The target is a DUF4274 domain-containing protein from the PVC group of bacteria, possibly a single domain of it: MLLGFGWCHLRSSREAIRVAKLSDIDQIEAEIDAADQKLWNEFRTSMEVSAESFIQWQLCESLNNENGLLTWCVSRNHRTSAVWEMLDWIVTHGPGSYGLFYCHDDEDARESTISGHHPPKDYDNVFRVHRLLHGELTELDDPFFGLVQGNIDPVHPYDRDDEE

The starting design was a 72-residue helical minibinder: HSDEEEEAEAIAQARRMLERMERGDDVDDVVAGVTEDKVVLLIRAVLAIDPDGPLGYRLLRALIRRAKRFQQ

Predicted complex (target, then binder):
Amino acid sequence: MLLGFGWCHLRSSREAIRVAKLSDIDQIEAEIDAADQKLWNEFRTSMEVSAESFIQWQLCESLNNENGLLTWCVSRNHRTSAVWEMLDWIVTHGPGSYGLFYCHDDEDARESTISGHHPPKDYDNVFRVHRLLHGELTELDDPFFGLVQGNIDPVHPYDRDDEE
Amino acid sequence: HSDEEEEAEAIAQARRMLERMERGDDVDDVVAGVTEDKVVLLIRAVLAIDPDGPLGYRLLRALIRRAKRFQQ
């Protein structure tokens, strides 16, 4: 099962405005707003083309003083590429974006290869944090929940996997 | 006096403003003392030092709002 929630501020890069060295405030604001609106329209189109997407998402283009707040959640019985394709799209087309995706994937078969010096990681039994920042998606350890089985869900004494 | 000196001062001021925001200061308080003659220099300075960062974005929008109030 892949279970997760994420948010990001979906933002165009400001680099073009920086190199243009604009001094007209109205022009600077218009260029920012146009670049962001174009990005948001392209994002919506990208999600529509991906008709098999099982991501529940919402893009709030104006929310108080913050523009372009994207939120999403994933709850699937099995691994899906859809959320990772969405995040890759954001990295590629909106490198000004920043946010977090917090998830648990119980089909994650990765294990630590460093034996004897560090405890192995059972990646199927921990949350992972994925950070969008500066056009990169970075996977980080979760500092909050610890183990899914053994902390969030204490081991049940009648678990049939009670093998001595 | 020179344009390079004014730009360097604006960059230094923008860095101090970003440092205040990193410490948790409200962006509206951070920009409250910005004068009309400095607001465009500070917008350009923020674009030079943190164009795509989350704090740079917030500071940029606040400076634009303040600049528009001077135009009214």

The site on the target combined a helical face running from Leu22 to Asp36, a loop stretch from Arg11 to Lys21, and a patch formed by Pro95, Gly96, Tyr98, Leu133 and His134. It offered hydrophobic side chains, charges of both signs and backbone groups for hydrogen bonding.

All structures and binding outcomes here came from computation, and none was measured. Each variant was built on the best design so far, called the template, and compared with it. The first template, the starting design, could not be placed reliably on the target.

## Variant 1: R44Q

With R44Q, in the binder's third helix, predicted binding was unchanged. Glutamine removed a positive charge while staying polar, but neither design docked convincingly, so there were no dependable contacts to compare. The template kept Arg44.

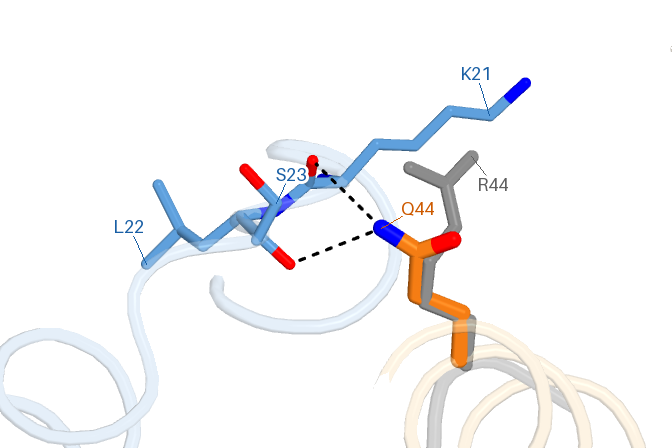
R44Q near target Lys21, Leu22 and Ser23, with the old side chain in gray, the new one in orange and target residues in blue. Dashes in these pictures mark polar contacts in a single prediction; a bond that most other predictions lack is treated as absent in the text.

## Variant 2: R58Q

R58Q, in the binder's fourth helix, was computed to be roughly neutral. Removing this charge left the binder's placement as uncertain as before, and the mutation was dropped.

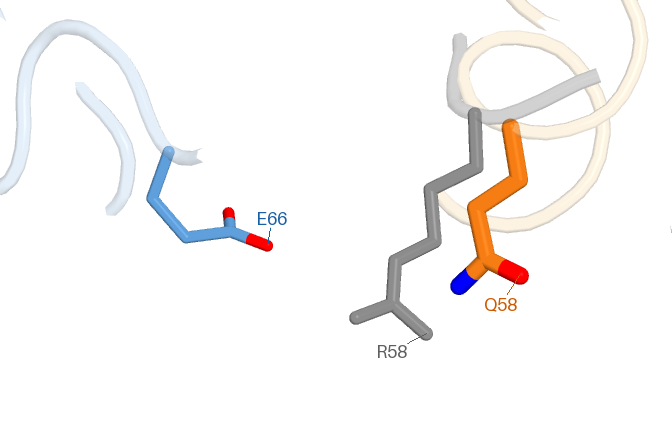
R58Q with target Glu66.

## Variant 3: R58K

R58K performed about as well as the template in silico. Lysine kept the charge on a slimmer end group, yet no clear binding mode emerged. Neither keeping nor removing the charge had made a difference, and Arg58 stayed.

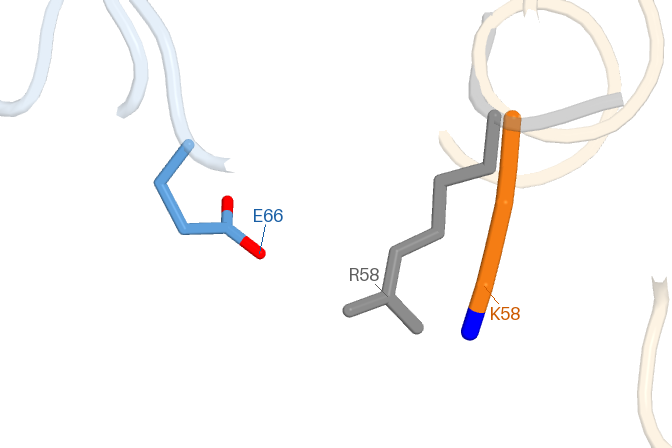
R58K with target Glu66.

## Variant 4: R65S and K68N

Together, R65S and K68N were predicted to weaken binding. Both replaced long, positive side chains on the binder's fourth helix with short, neutral ones. That might have reduced attraction to the target's acidic helix, but with neither design reliably docked, no contact could support the idea. Both mutations were discarded.

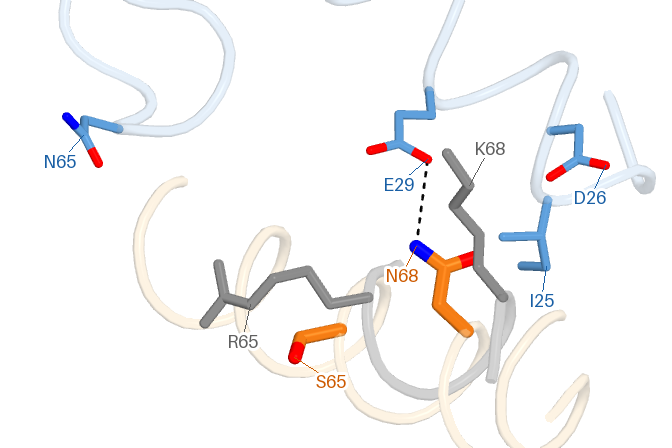
R65S and K68N with target Ile25, Asp26, Glu29 and Asn65.

## Variant 5: V27P and L47V

Predicted binding was improved by the pair V27P and L47V, and the binder now took up a well-defined position. Val47, in its third helix, rested against target Ile17, a natural hydrophobic partner. Pro27, in the second helix, made no consistent contact with the target.

The shorter valine may have let the helix sit closer, or the rigid proline may have influenced the binder's fold. Neither was tried alone, so the credit could not be divided. This variant became the template.

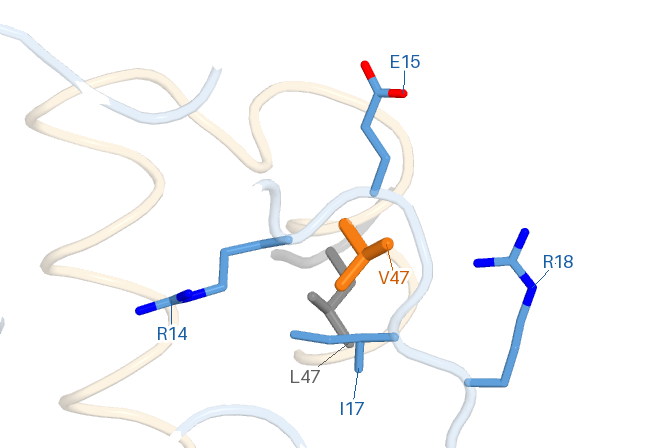
L47V with target Arg14, Glu15, Ile17 and Arg18.

## Variant 6: I64N

I64N was computed to be strongly unfavorable. Ile64, on the binder's fourth helix, had lain against target Glu29, and with asparagine the docking became uncertain. Even a charged residue has a nonpolar stem, which isoleucine probably covered better than a small amide could. Ile64 was retained.

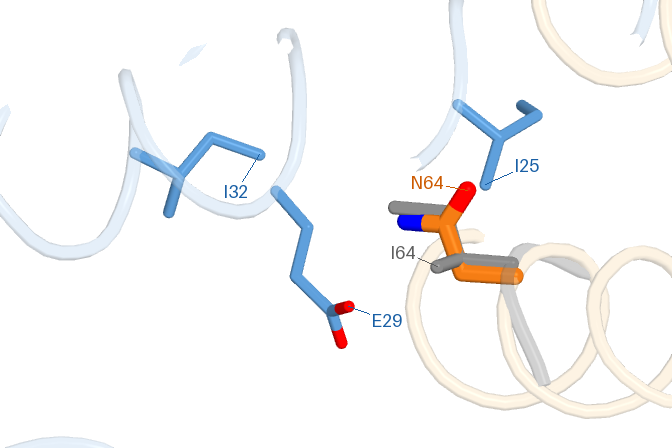
I64N laid onto the template's pose, with target Ile25, Glu29 and Ile32.

## Variant 7: Y57L

Y57L underperformed badly in silico. Tyr57, in the binder's fourth helix, had nestled against target Arg11 and Arg14, whereas the leucine variant had no dependable placement. Tyrosine offers arginines a flat aromatic face and a hydrogen-bonding hydroxyl. Leucine has neither, and losing one or both may explain the result. The template stood.

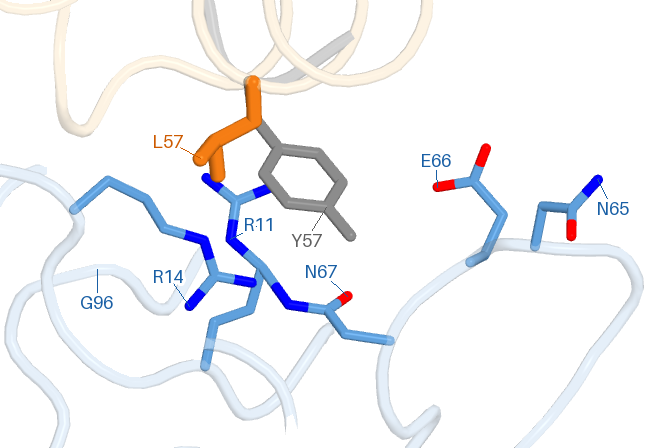
Y57L laid onto the template's pose, with target Arg11, Arg14 and Gly96.

## Variant 8: F70W

Predicted binding was reduced by F70W, near the end of the binder's fourth helix. Phe70 had only grazed target Leu22, yet the larger tryptophan left the binding mode unresolved. So light a contact did not explain the loss. Phe70 remained.

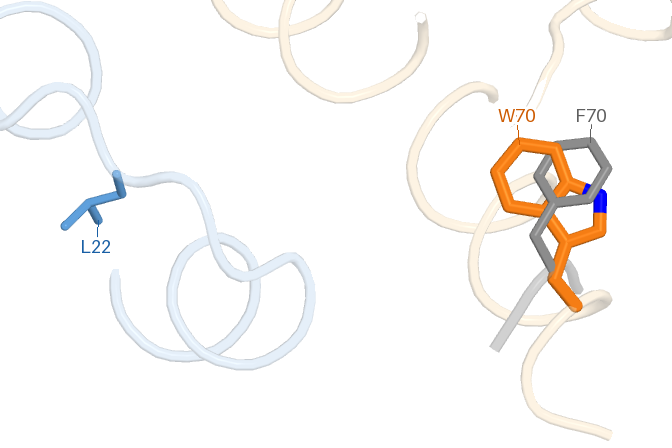
F70W with target Leu22.

## Variant 9: R44I

R44I was predicted to weaken binding sharply. In the template, binder Arg44 leaned on target Val19, and with isoleucine the complex lost its defined arrangement. A hydrophobic residue might seem a good match for valine, but arginine's reach and polar tip were probably useful here. The neutral result for R44Q had come before there was a stable interface to disturb. Arg44 was kept.

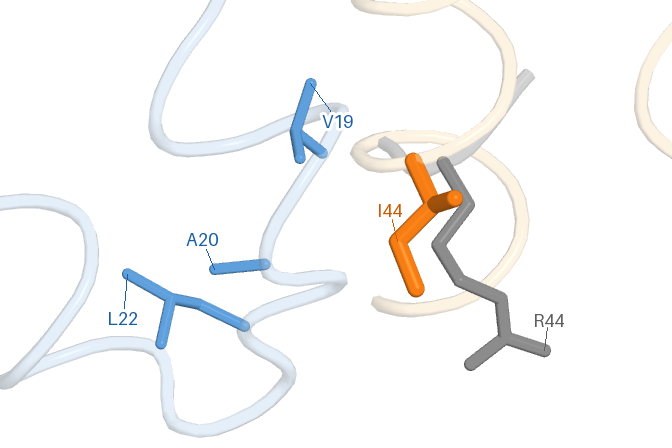
R44I with target Val19, Ala20 and Leu22.

## Variant 10: V40W

V40W proved highly unfavorable in the computation. Val40, on the binder's third helix, had fitted among target Val19, Lys21 and Leu22, and the tryptophan variant could not be placed with confidence. A position so closely surrounded probably had no room for a bulky double ring. The mutation was rejected.

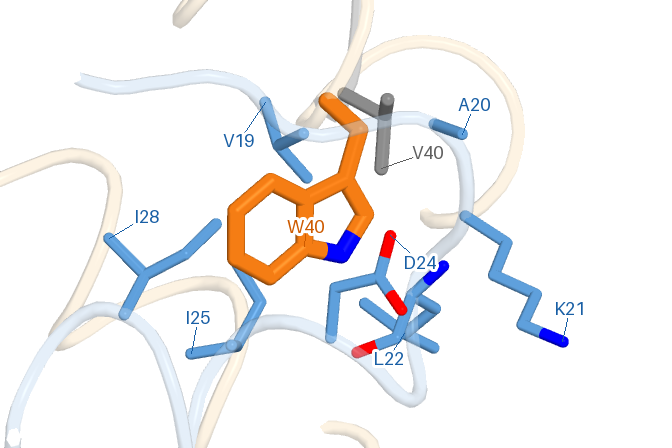
V40W laid onto the template's pose, with target Val19, Lys21 and Leu22.

## Variant 11: Q71L

Q71L outperformed the template in silico. Gln71, at the end of the binder's fourth helix, had touched target Leu22 and hydrogen-bonded to its backbone. Leucine gave up the bond but kept the packing, which suggested that a hydrophobic partner for Leu22 was worth more.

Elsewhere, binder Asp50 gained a hydrogen bond to target His134, while binder Ile43 lost contact with target Val19, so the effect may not have been purely local. Leu71 was carried into the new template.

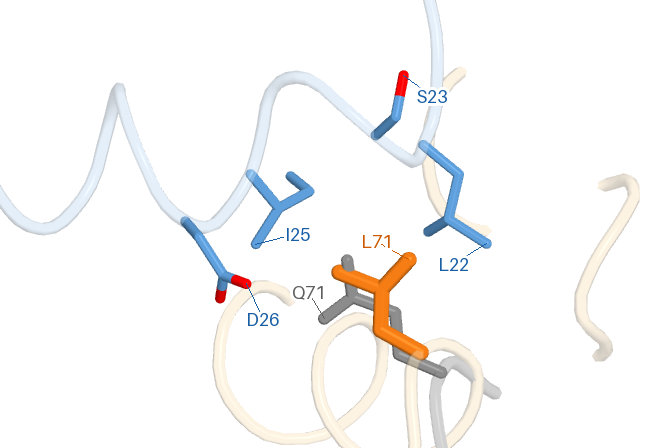
Q71L with target Leu22, Ser23, Ile25 and Asp26.

## Variant 12: V40L and R61P

Combining V40L with R61P greatly reduced predicted binding, and the docking became unreliable. Leucine added bulk where binder Val40 had met target Val19, Lys21 and Leu22. Proline removed the positive charge of binder Arg61 from beside target Arg14, but put a helix breaker in the middle of the fourth helix. Crowding, distortion or both could have been responsible. Neither mutation was kept.

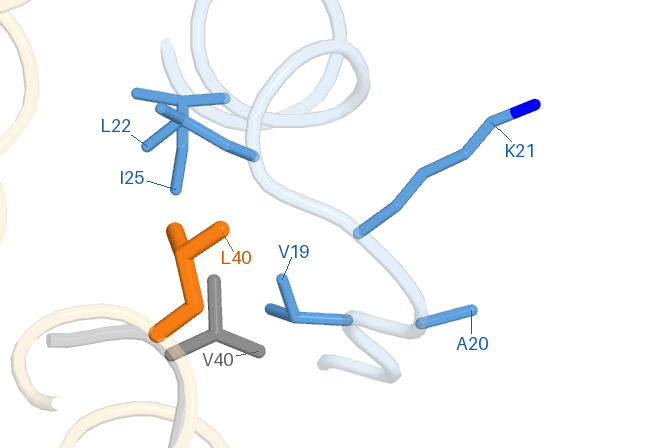
V40L laid onto the template's pose, with target Val19, Lys21 and Leu22.

## Variant 13: D52N

D52N, in the loop between the binder's third and fourth helices, was predicted to strengthen binding greatly. Asp52 had hydrogen-bonded with target Arg11, Ser13 and the backbone of Arg14, and had touched Gly96, but its negative charge sat close to target Glu15. Asparagine, similar in size but neutral, kept the bond to Ser13 and settled against Pro95 and His134 instead.

The neighboring residues adjusted too. The backbone of binder Asp50 gained a hydrogen bond to target Arg14, and Pro51 traded its packing on that residue for a bond between their backbones. Binder Asp50 let go of target His134, Ile43 regained target Val19, and Arg61 no longer lay close to the like-charged Arg14. Relieving the repulsion with Glu15 plausibly allowed the whole loop to seat better. This variant became the template.

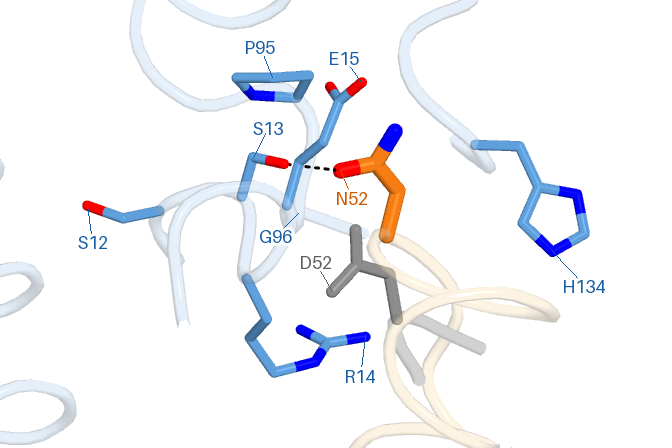
D52N with target Ser13, Arg14, Glu15, Pro95 and His134.

## Variant 14: Y57F

Y57F fell far short of the template in silico. Phenylalanine still lay against target Arg11 and Arg14, and both it and binder Asn52 picked up contact with target Gly96. However, the backbones of binder Asp50, Pro51 and Gly53 lost hydrogen bonds to Arg14.

Only a hydroxyl had been removed, so the ring alone was not enough. That hydroxyl, also missing in Y57L, may have helped hold Arg14 and the binder's loop in register, although no bond from it was identified. Tyr57 stayed.

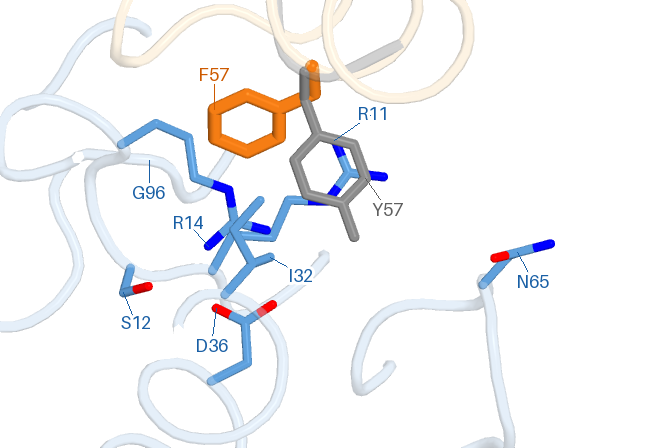
Y57F with target Arg11, Arg14 and Gly96.

## Variant 15: N52D and G56A

N52D with G56A was computed to be very unfavorable. Binder Asp52 resumed its earlier contacts, including the close approach to target Glu15, and the backbones of binder Asp50 and Pro51 lost their hydrogen bonds to target Arg14. In the fourth helix, Gly56 had brushed Arg14, whereas alanine made no lasting contact.

Given the earlier result for D52N alone, the restored charge was the likely main cause, though alanine may have contributed. The template was unchanged.

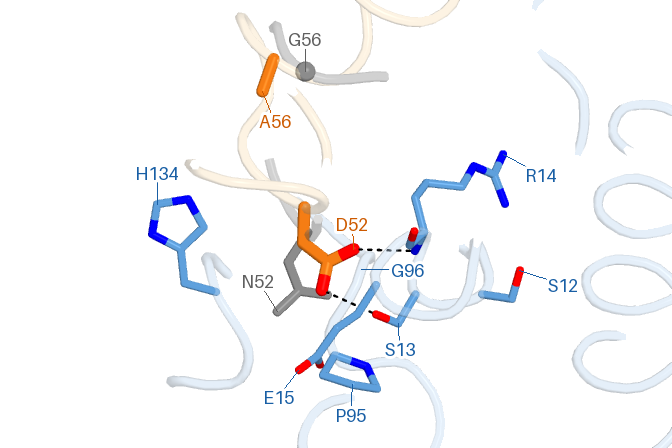
N52D and G56A with target Ser13, Arg14, Glu15, Pro95 and His134.

## Variant 16: P51L

Predicted binding dropped steeply with P51L. Pro51, in the binder's loop, had rested on target Glu15 while its backbone hydrogen-bonded to Arg14, and the leucine variant found no settled position. Proline restricts the backbone, so it probably held the loop in the shape those bonds required. Pro51 was retained.

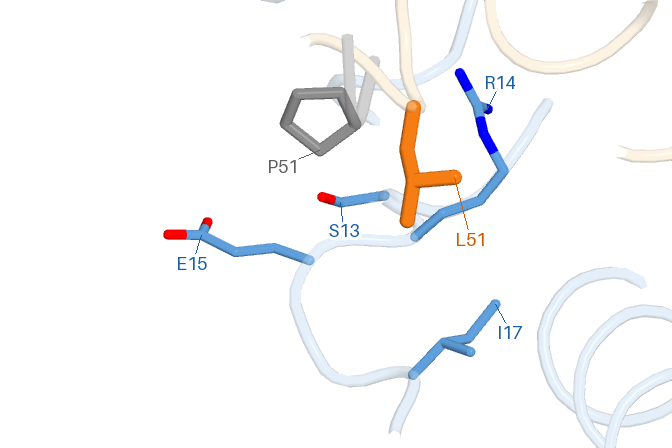
P51L laid onto the template's pose, with target Ser13, Arg14, Glu15 and Ile17.

## Variant 17: V47T

V47T left predicted binding essentially unchanged. Threonine, in the binder's third helix, sat against target Ile17 just as valine had. The two share a small, branched shape, which seemed to matter more here than complete hydrophobicity. With no gain, the template kept Val47.

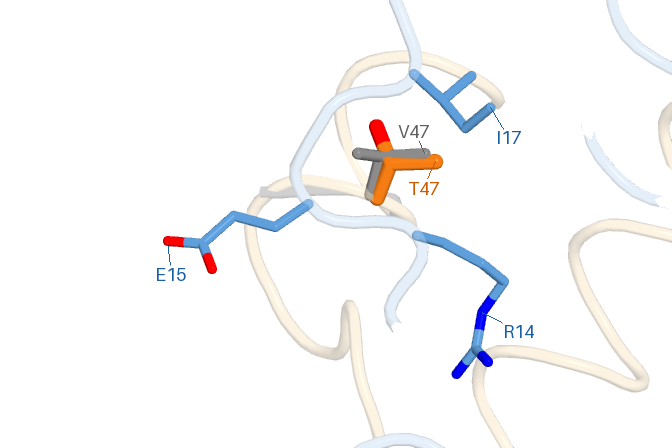
V47T with target Arg14, Glu15 and Ile17.

## What the predictions favor

The best design was variant 13, which carried V27P, L47V, D52N and Q71L. It far outperformed the start in silico and had a confidently modelled interface.

Its sequence was: HSDEEEEAEAIAQARRMLERMERGDDPDDVVAGVTEDKVVLLIRAVVAIDPNGPLGYRLLRALIRRAKRFLQ

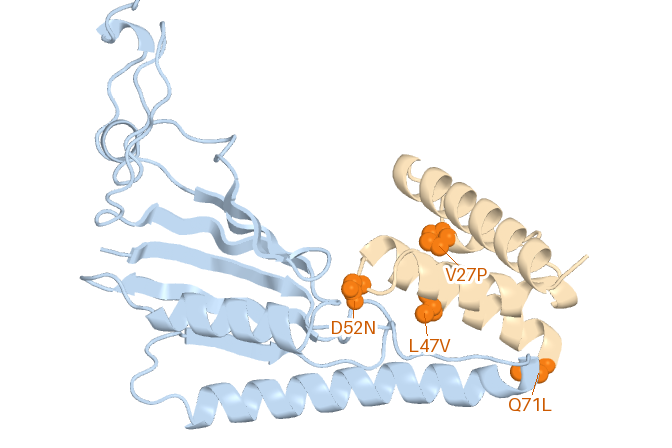
The whole final complex, with the target in pale blue, the binder in pale orange and side chains that differ from the start as orange spheres.

For this target, the predictions favor a binder with two helices along the site and a well-shaped loop between them. The third helix follows the target's hydrophobic stretch, with a compact valine at 40 among Val19, Lys21 and Leu22, Ile43 on Val19, and a small branched residue at 47 on Ile17. Arginine suits position 44, where in the final model it both touched Val19 and bonded to its backbone.

The binder's loop is best served by proline at 51 and neutral asparagine at 52, with the backbone of positions 50, 51 and 53 bonding to target Arg14. In the fourth helix, the predictions favor tyrosine at 57 against target Arg11 and Arg14, isoleucine at 64 against Glu29, and leucine at 71 against Leu22. Binder Arg61 and Lys68 formed modelled salt bridges with target Asp33 and Glu29, respectively, though neither was mutated alone.

The predictions argue against a negative charge beside target Glu15, tryptophan at binder position 40 or 70, isoleucine at 44 and a small polar residue at 64. They also disfavor giving up the proline at 51 or the tyrosine hydroxyl at 57.